# Designing a Minibinder for the RNA Chaperone Hfq

The target is the RNA chaperone Hfq from a Deltaproteobacteria bacterium.

Target sequence: MERAKINVQDQVLNVSRKERVLVEIQLMGGEKIRGHIQSFDEYCIWLKQEDGKETMVYKHALISLTPQTPILLSKKELSKEGQ

Starting binder: SPAEAVIDPNGLDPEIPAEFFRLFRALHRVLRRRFGIRASWFTIDRRALAPGQTPVERLAEIVRRLENGEVRLEELLRFRRLADGTYHFVPLPQ

In silico complex, binder last:
């Protein structure tokens, strides 16, 4: 697994969490989940759905994570993409 | 350069205990090792918790009982198999 892609994924997760942006997560099992990122670590993403449910997604099951409103990554954050 | 934007590679929220993440990883491990099941996602409805019970306490109890072989999965969790063969789990109400 490429280290640069992991770093970009972590940057998107962190900015989406800090900005409290609604995200949609697509899972390999065909499910789509919408919620706000509360926290994450190397292995898991913790979301809160709008109905009050707390949801843990294992990163190994993740196809995509898409912020539902624009987020702004700094140019320094984007420059780490090629590492 | 210390000015780079990757501030927290793990993104841990200080308000959410690290024990939560350890317990979710333990849950994934016991499901795989003892039951041959891979979880993709897990949902807990805090409104279904017993009065005064924290989500950490509920999760710790579930993990402990599954690790010790005290109960079957369906006694603690509702679960559904997904198209990729992994599972979604939801703790049963108390």
């Amino acid at each position: 697994m490429e280290r640069a892609k992991i770093n970009v994924q972590d940057q998107v997760l962190n900015v989406s969490r800090k900005e409290r942006v609604l995200v949609e997560i697509q899972l390999m099992g065909g499910e789509k989940i919408r919620g706000h990122i509360q926290s994450f670590d190397e292995y898991c993403i913790w979301l809160k759905q709008e109905d009050g449910k707390e949801t843990m997604v294992y990163k190994h099951a993740l196809i995509s994570l898409t912020p539902q409103t624009p987020i702004l990554l700094s140019k320094k954050e984007l420059s780490k993409e090629g590492q | 350069s210390p000015a780079e934007a990757v501030i927290d590679p793990n993104g841990l929220d200080p308000e959410i205990p690290a024990e939560f993440f350890r317990l979710f990883r333990a849950l994934h491990r016991v499901l795989r090792r003892r039951f041959g099941i891979r979880a993709s996602w897990f949902t807990i409805d805090r409104r279904a918790l017993a009065p005064g019970q924290t989500p950490v306490e509920r999760l710790a109890e579930i993990v402990r009982r599954l690790e010790n072989g005290e109960v079957r999965l369906e006694e603690l969790l509702r679960f559904r198999r997904l198209a990729d063969g992994t599972y979604h789990f939801v703790p049963l109400p108390q």

Every structure and binding outcome here is computed, not measured by experiment.

## 1. Positions 4, 41 and 46

Problem: The starting binder is the first template. Its Glu4 grazes target Lys76, its Trp41 covers target Leu27, Glu31, Ile33, Thr55 and Val57, and its Arg46 forms a salt bridge with target Glu54. What do the substitutions Glu4→Lys, Trp41→Tyr and Arg46→Tyr do?

Solution: They are predicted to be neutral, so the template stays. The pose shifts, Tyr41 retains the tryptophan's partners except target Ile33, and Tyr46 packs against target Glu54 without a salt bridge. Neither original side chain appears indispensable.

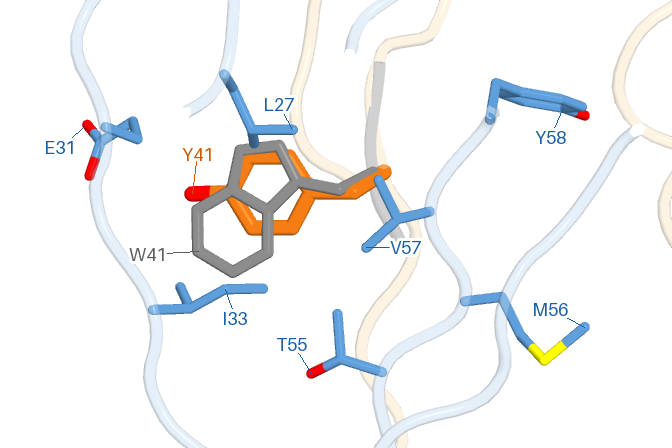
Trp41→Tyr, with the old side chain gray, the new one orange, and target residues including Leu27, Glu31 and Val57 blue. Here and below, any dashes link polar atoms that lie close in one sampled model; some don't hold up in repeat predictions, and the text doesn't count them.

## 2. Positions 3, 4 and 10

Problem: Binder Ala3 and Glu4 brush target Lys76, while binder Asn10 rests on target Asp41. How does a mutant with Ala3→Val, Glu4→Thr and Asn10→Tyr fare?

Solution: Predicted binding is far weaker, and no reliable pose emerges. The modest original contacts do not explain so large a loss.

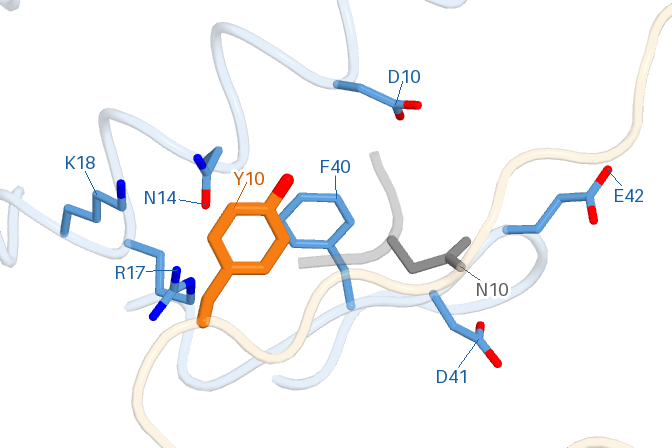
Asn10→Tyr laid onto the template's pose, near target Asp10, Phe40 and Asp41.

## 3. Positions 7 and 39

Problem: Binder Ile7 has no lasting target contact. Binder Ala39 packs against target Tyr58, and its backbone hydrogen-bonds to target His60. What follows from Ile7→Ala and Ala39→Val?

Solution: The predicted effect is negative. Val39 only skims target Tyr58 and loses the bond to target His60, while binder Phe24 loses its backbone bond to that tyrosine. Loosening here may contribute, though neither substitution is tested alone.

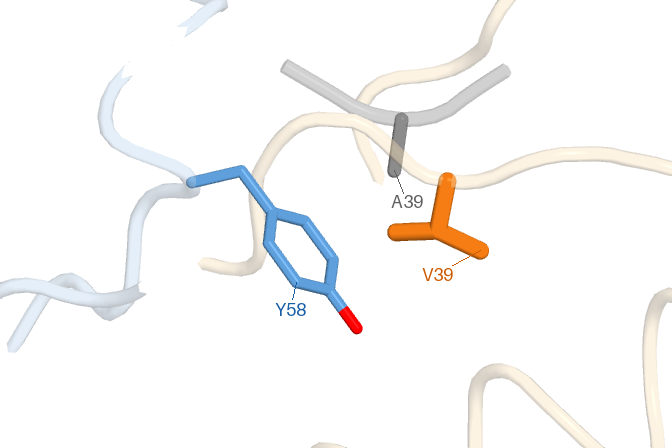
Ala39→Val beside target Tyr58.

## 4. Positions 20 and 42

Problem: Binder Phe20 lies against target Trp46, and binder Phe42 pairs backbone to backbone with target Met56. What happens with Phe20→Val and Phe42→Asn?

Solution: The pair is predicted to be severely damaging, leaving the binder's placement uncertain. Valine has less reach than phenylalanine and asparagine is polar, so the mutant may offer too little hydrophobic surface to this patch.

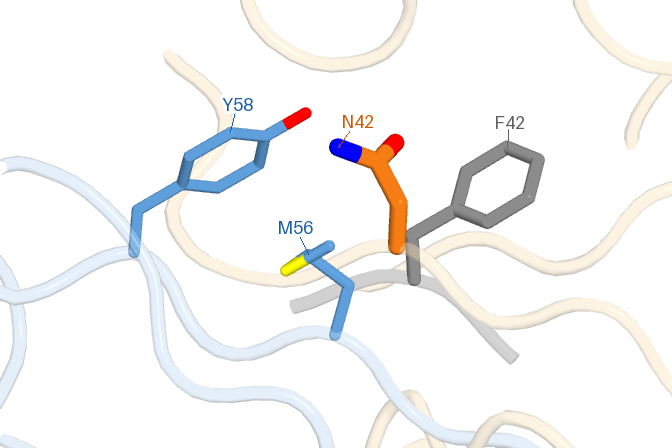
Phe42→Asn laid onto the template's pose, beside target Met56 and Tyr58.

## 5. Positions 4, 38 and 46

Problem: Binder Glu4 grazes target Lys76, binder Arg38 packs against and hydrogen-bonds to target His60, and binder Arg46 bridges to target Glu54. What is the effect of Glu4→Tyr, Arg38→Tyr and Arg46→Val?

Solution: It is predicted to be strongly deleterious, with no dependable model of the complex. The salt bridge alone is an unlikely explanation, since mutant 1 manages without it.

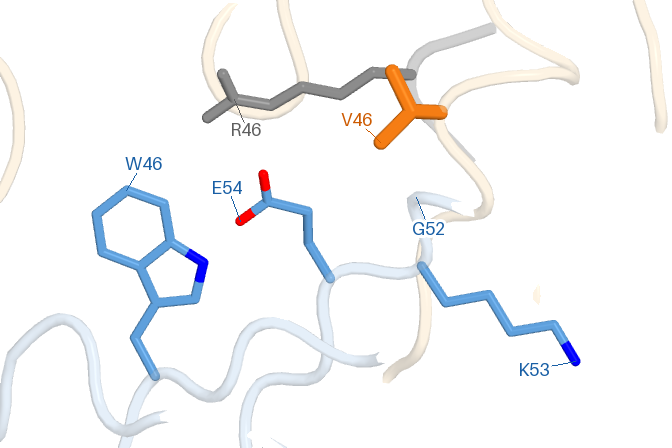
Arg46→Val near target Gly52, Lys53 and Glu54.

## 6. Positions 13, 20 and 80

Problem: Binder Asp13 makes a backbone hydrogen bond to target Ser39, binder Phe20 meets target Trp46, and binder Arg80 forms a salt bridge with target Glu31. Where do Asp13→Glu, Phe20→Tyr and Arg80→Ile lead?

Solution: The predicted effect is sharply negative, and the pose is unresolved. Isoleucine cannot pair with a carboxylate, and tyrosine brings a hydroxyl to a largely nonpolar contact. Either could matter, as could the longer acid at binder position 13.

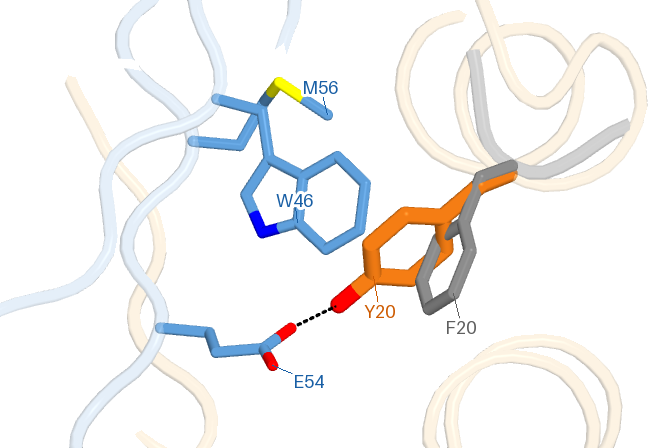
Phe20→Tyr beside target Trp46, Glu54 and Met56.

## 7. Positions 24, 47 and 82

Problem: Binder Phe24 packs against target Met56 and makes a backbone bond to target Tyr58. Binder Arg47 has no steady partner, and binder Leu82 touches target Gly29. How do Phe24→Tyr, Arg47→Leu and Leu82→Ile perform?

Solution: Predicted binding is much weaker, without a trustworthy pose. The longer aromatic side chain may fit poorly at binder position 24, but the other substitutions cannot be excluded.

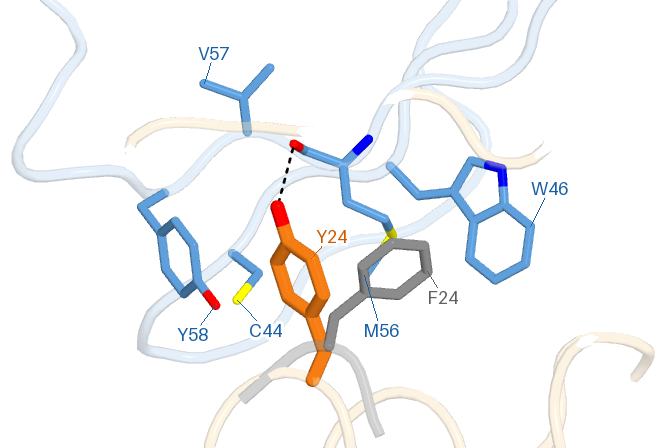
Phe24→Tyr among target Cys44, Met56, Val57 and Tyr58.

## 8. Positions 10, 21 and 46

Problem: Binder Phe21, on the first helix, spans target Ser39, Phe40, Asp41, Cys44 and Met56. Binder Asn10 touches target Asp41, and binder Arg46 pairs with target Glu54. What comes of Asn10→Val, Phe21→Leu and Arg46→Gln?

Solution: The mutant is predicted to bind more weakly. In a shifted pose, Leu21 reaches only target Asp41, while Val10 and Gln46 have no stable partners. Leucine probably cannot cover the surface that the broad ring does, though other changes accompany it.

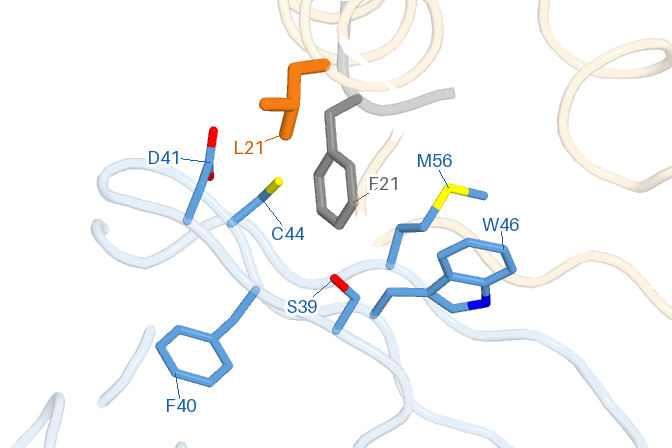
Phe21→Leu near target Phe40, Asp41, Cys44 and Met56.

## 9. Positions 25, 27 and 82

Problem: Binder Arg25 forms a salt bridge with target Asp41 and leans on target Tyr43. Binder Leu27 brushes target Tyr58, and binder Leu82 meets target Gly29. What do Arg25→Lys, Leu27→Thr and Leu82→Ala do?

Solution: They are predicted to be highly damaging, and the binder finds no convincing placement. Lysine keeps the charge but lacks arginine's flat, hydrogen-bonding end. Losing the leucines might also undermine the binder's own packing.

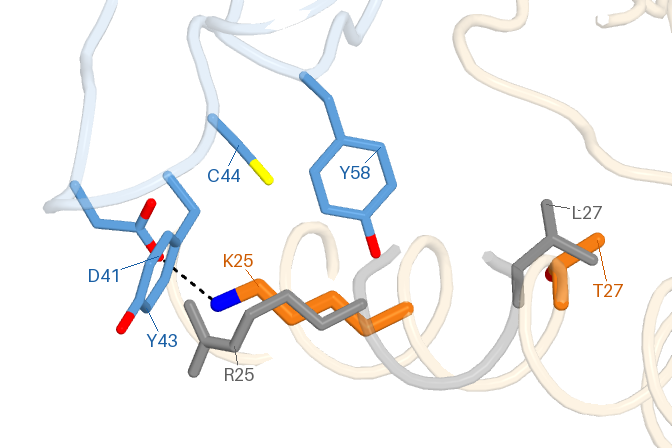
Arg25→Lys and Leu27→Thr near target Asp41, Tyr43 and Tyr58.

## 10. Positions 10, 12 and 16

Problem: Binder Asn10 rests on target Asp41, binder Leu12 skims target Ser39 through Asp41, and binder Ile16 packs against target Gln38 and Trp46. How does the template respond to Asn10→Tyr, Leu12→Ile and Ile16→Leu?

Solution: The change is predicted to be deleterious. Tyr10 finds target Asp10 and Phe40, but Ile12 and Leu16 hold no steady contact. Leucine and isoleucine differ in branching, which may be enough to disturb packing around target Trp46.

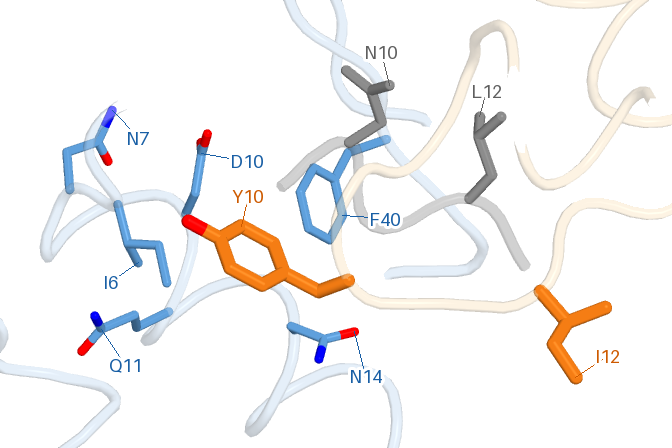
Asn10→Tyr and Leu12→Ile near target Asp10, Asn14 and Phe40, with the old binder laid onto the new pose.

## 11. Positions 6, 12 and 41

Problem: Binder Val6 has no regular partner, binder Leu12 skims target Ser39 through Asp41, and binder Trp41 covers the patch around target Leu27 and Glu31. What results from Val6→Tyr, Leu12→Pro and Trp41→Tyr?

Solution: The set is predicted to be advantageous and becomes the template. Tyr41 keeps most of the packing and hydrogen-bonds to target Glu31. Tyr6 grazes target Asp10 and Glu42, and Pro12 has no steady contact, though it may stiffen its loop. Binder Arg46 loses its salt bridge. Because neutral mutant 1 also carries Tyr41, any benefit from it seems to depend on context.

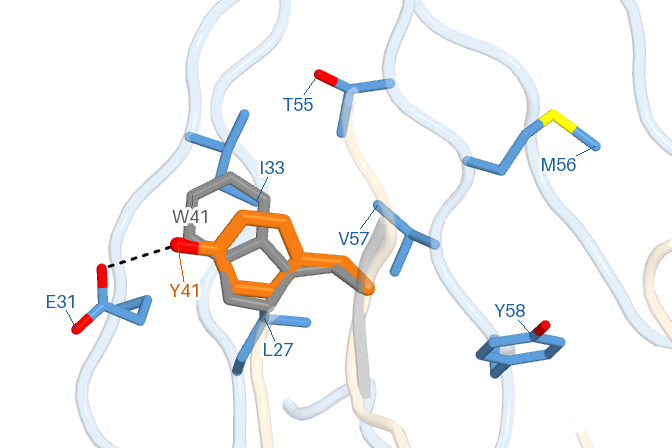
Trp41→Tyr among target Leu27, Glu31, Ile33 and Val57.

## 12. Positions 7 and 17

Problem: Binder Ile7 now brushes target Asn14, while binder Pro17, in the first helix, has no steady contact. What do Ile7→Ala and Pro17→Ala bring?

Solution: They are predicted to be tolerated without gain, so the template stands. The pose shifts, binder Ala17 and Pro12 reach target Trp46, and binder Asp8 bridges to target Arg17. Added contacts evidently do not guarantee a better prediction.

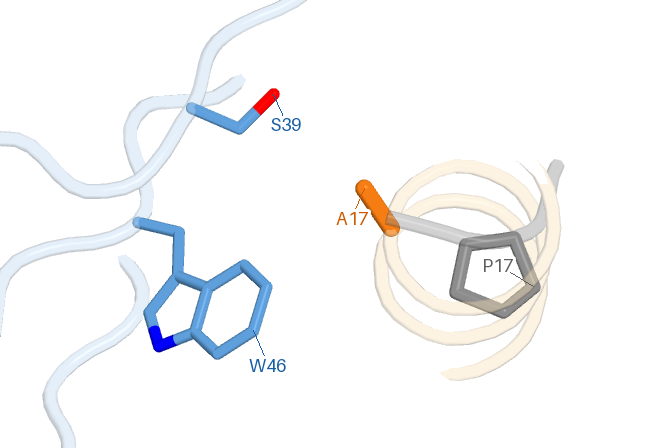
Pro17→Ala beside target Ser39 and Trp46.

## 13. Positions 7 and 42

Problem: Binder Ile7 lightly touches target Asn14, and binder Phe42 pairs with target Met56 through the backbone. How do Ile7→Ala and Phe42→Ile compare?

Solution: Predicted binding is about the same. Ile42, a branched residue well suited to strands, keeps the pairing and adds packing on target Met56. The pose shifts and binder Leu82 leaves target Gly29, perhaps offsetting that addition.

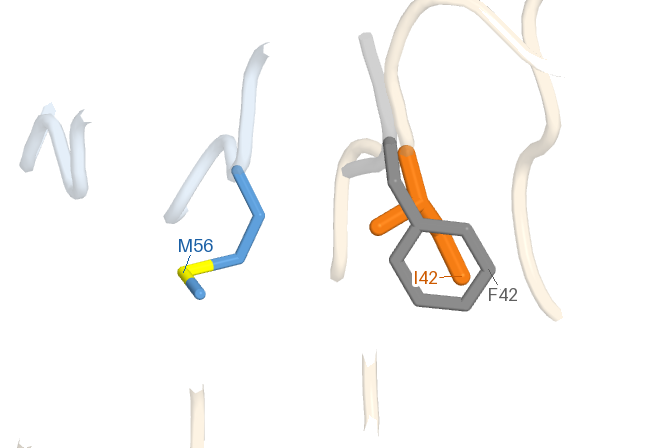
Phe42→Ile beside target Met56.

## 14. Positions 7, 17 and 40

Problem: Binder Ile7 grazes target Asn14, binder Pro17 lacks a partner, and binder Ser40 bonds backbone to backbone with target Tyr58. What happens with Ile7→Ala, Pro17→Ala and Ser40→Ala?

Solution: The mutant is predicted to be neutral. It repeats the new contacts of mutant 12, and Ala40 preserves the backbone bond. Only position 40 separates these mutants, so the serine hydroxyl appears dispensable.

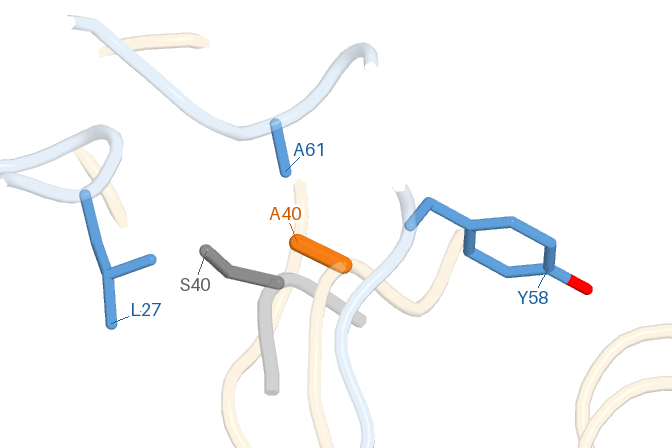
Ser40→Ala near target Leu27, Tyr58 and Ala61.

## 15. Positions 39, 40 and 46

Problem: Binder Ala39 contacts target Tyr58 and His60, binder Ser40 pairs with target Tyr58, and binder Arg46 has no lasting partner. What is the effect of Ala39→Val, Ser40→Ala and Arg46→Pro?

Solution: Predicted binding is essentially unchanged. Pro46 settles against target Gly52 and Lys53, and Ala40 keeps its backbone bond. Val39 packs on target Tyr58 but, as in mutant 3, loses the bond to target His60. Gains and losses may cancel.

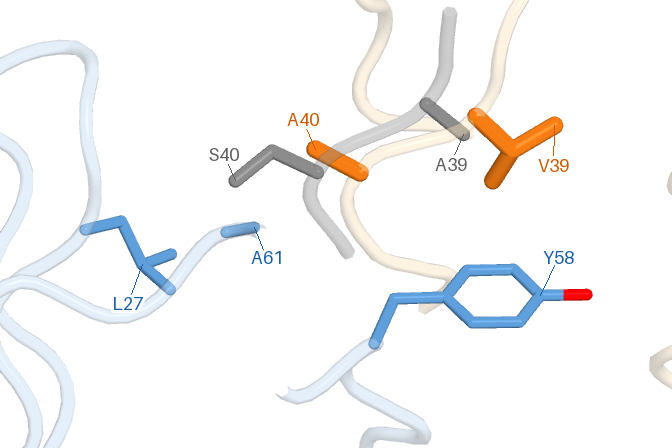
Ser40→Ala and Ala39→Val near target Leu27, Tyr58 and Ala61.

## 16. Positions 17, 42 and 46

Problem: Binder Pro17 and Arg46 have no steady contacts, and binder Phe42 pairs with the backbone of target Met56. What does combining Pro17→Ala, Phe42→Ile and Arg46→Pro do?

Solution: The combination is predicted to be beneficial and becomes the template. In a shifted pose, Ala17 meets target Trp46, Ile42 packs on target Met56, and Pro46 lies against target Gly52 and Lys53. Binder Pro12 also reaches target Gln38 and Trp46, and binder Phe21 reaches target Ile45. Each substitution has appeared in a neutral mutant, suggesting that small packing gains add up.

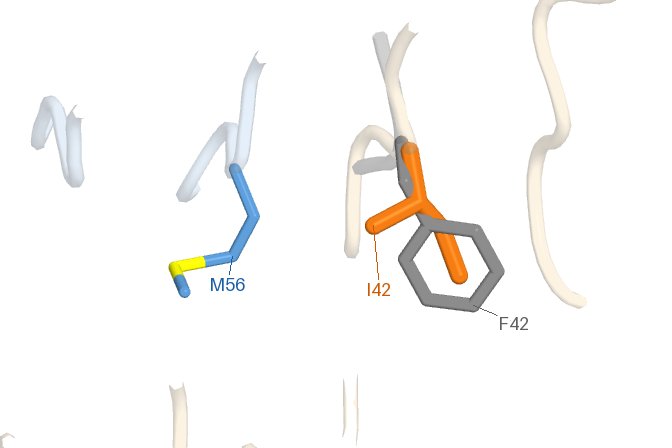
Phe42→Ile next to target Met56.

## 17. Positions 55 and 83

Problem: Binder Pro55, in the second helix, just reaches target Glu54, while binder Ala83 sits in a loop without a steady contact. How do Pro55→Ala and Ala83→Pro fare?

Solution: The predicted effect is positive, and this mutant becomes the template. Ala55 packs against target Glu54, and Pro83 against target Met28 and Gly29. Alanine suits a helix and proline can steady a loop, so either may improve the fit.

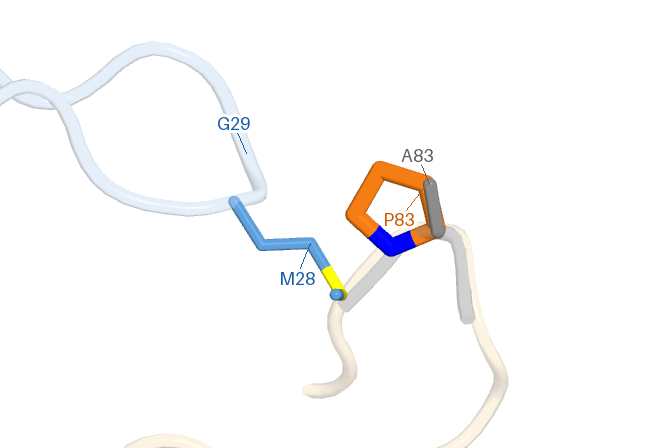
Ala83→Pro beside target Met28 and Gly29.

## 18. Positions 24 and 40

Problem: Binder Phe24 now packs against target Cys44, Met56, Val57 and Tyr58, and binder Ser40 pairs with the backbone of target Tyr58. What follows from Phe24→Glu and Ser40→Gly?

Solution: The pair is predicted to be tolerated, and the template is unchanged. Glu24 retains most of the packing and makes a backbone bond to target Tyr58, despite lying near the like charge of target Asp41. Gly40 keeps its pairing. Binder Ala39 gains contacts with target Tyr58 and His60, possibly compensating as binder Ala17 and Phe21 leave target Trp46.

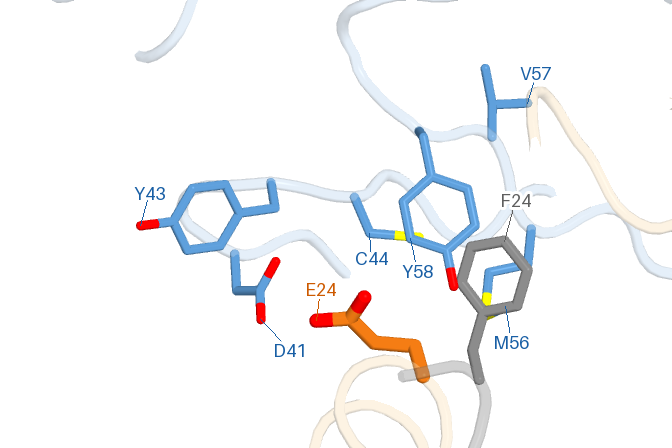
Phe24→Glu among target Asp41, Cys44, Met56 and Tyr58.

## 19. Positions 24 and 84

Problem: Binder Phe24 occupies the patch around target Met56 and Tyr58, and binder Asp84 rests on target Met28. What do Phe24→Tyr and Asp84→Gly do?

Solution: Predicted binding is weaker, so neither is kept. Tyr24 maintains the packing and hydrogen-bonds to the backbone of target Met56, but binder Ser40 loses its pairing with target Tyr58, and Gly84 loses its contact. Since glutamate is tolerated at position 24, tyrosine's bulk is a likelier problem than its polarity, though Gly84 could be responsible.

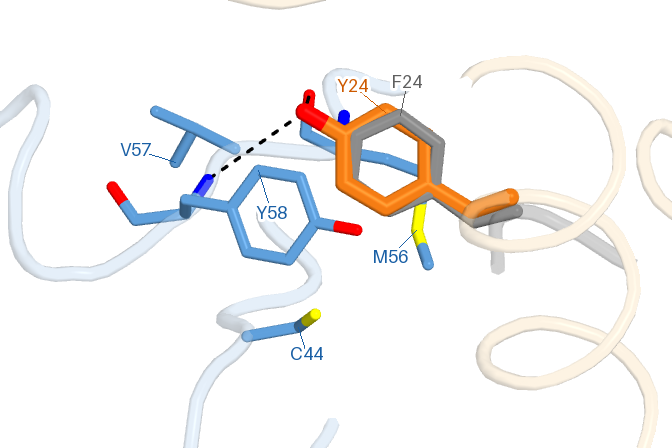
Phe24→Tyr among target Cys44, Met56, Val57 and Tyr58.

## What Hfq wants from a binder

The best design is mutant 17, with a confidently modelled interface and far stronger predicted binding than the start. It carries Val6→Tyr, Leu12→Pro, Pro17→Ala, Trp41→Tyr, Phe42→Ile, Arg46→Pro, Pro55→Ala and Ala83→Pro.

Final binder: SPAEAYIDPNGPDPEIAAEFFRLFRALHRVLRRRFGIRASYITIDPRALAPGQTAVERLAEIVRRLENGEVRLEELLRFRRLPDGTYHFVPLPQ

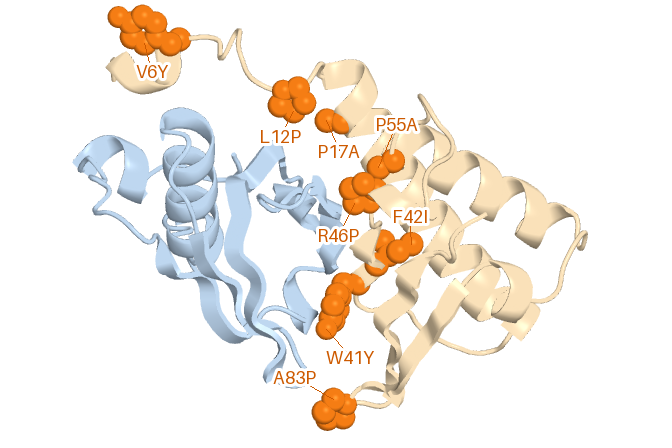
The final complex, with the target pale blue, the binder pale orange and side chains that differ from the start as orange spheres.

The predictions favor backbone pairing of binder positions 40, 42 and 44 with target Tyr58, Met56 and Glu54. Position 40 accepts several small residues, while 42 suits a hydrophobic one such as isoleucine. Tyrosine at 41 can both cover target Leu27 and Val57 and hydrogen-bond to target Glu31.

Alongside, they favor a helix presenting Phe20 and Phe21 to the surface around target Trp46 and Met56, with Phe24 or the tolerated glutamate near target Tyr58. Binder Arg25 and Arg80 supply salt bridges to target Asp41 and Glu31. Compact residues complete the edges: alanine at binder positions 17 and 55, and proline at 12, 46 and 83.

The predictions disfavor mutants that shrink binder Phe20 or Phe21, put tyrosine at 10, 20 or 24, put asparagine at 42, or replace Arg25, Arg38 or Arg80. These substitutions all come in groups, so each warning remains an inference.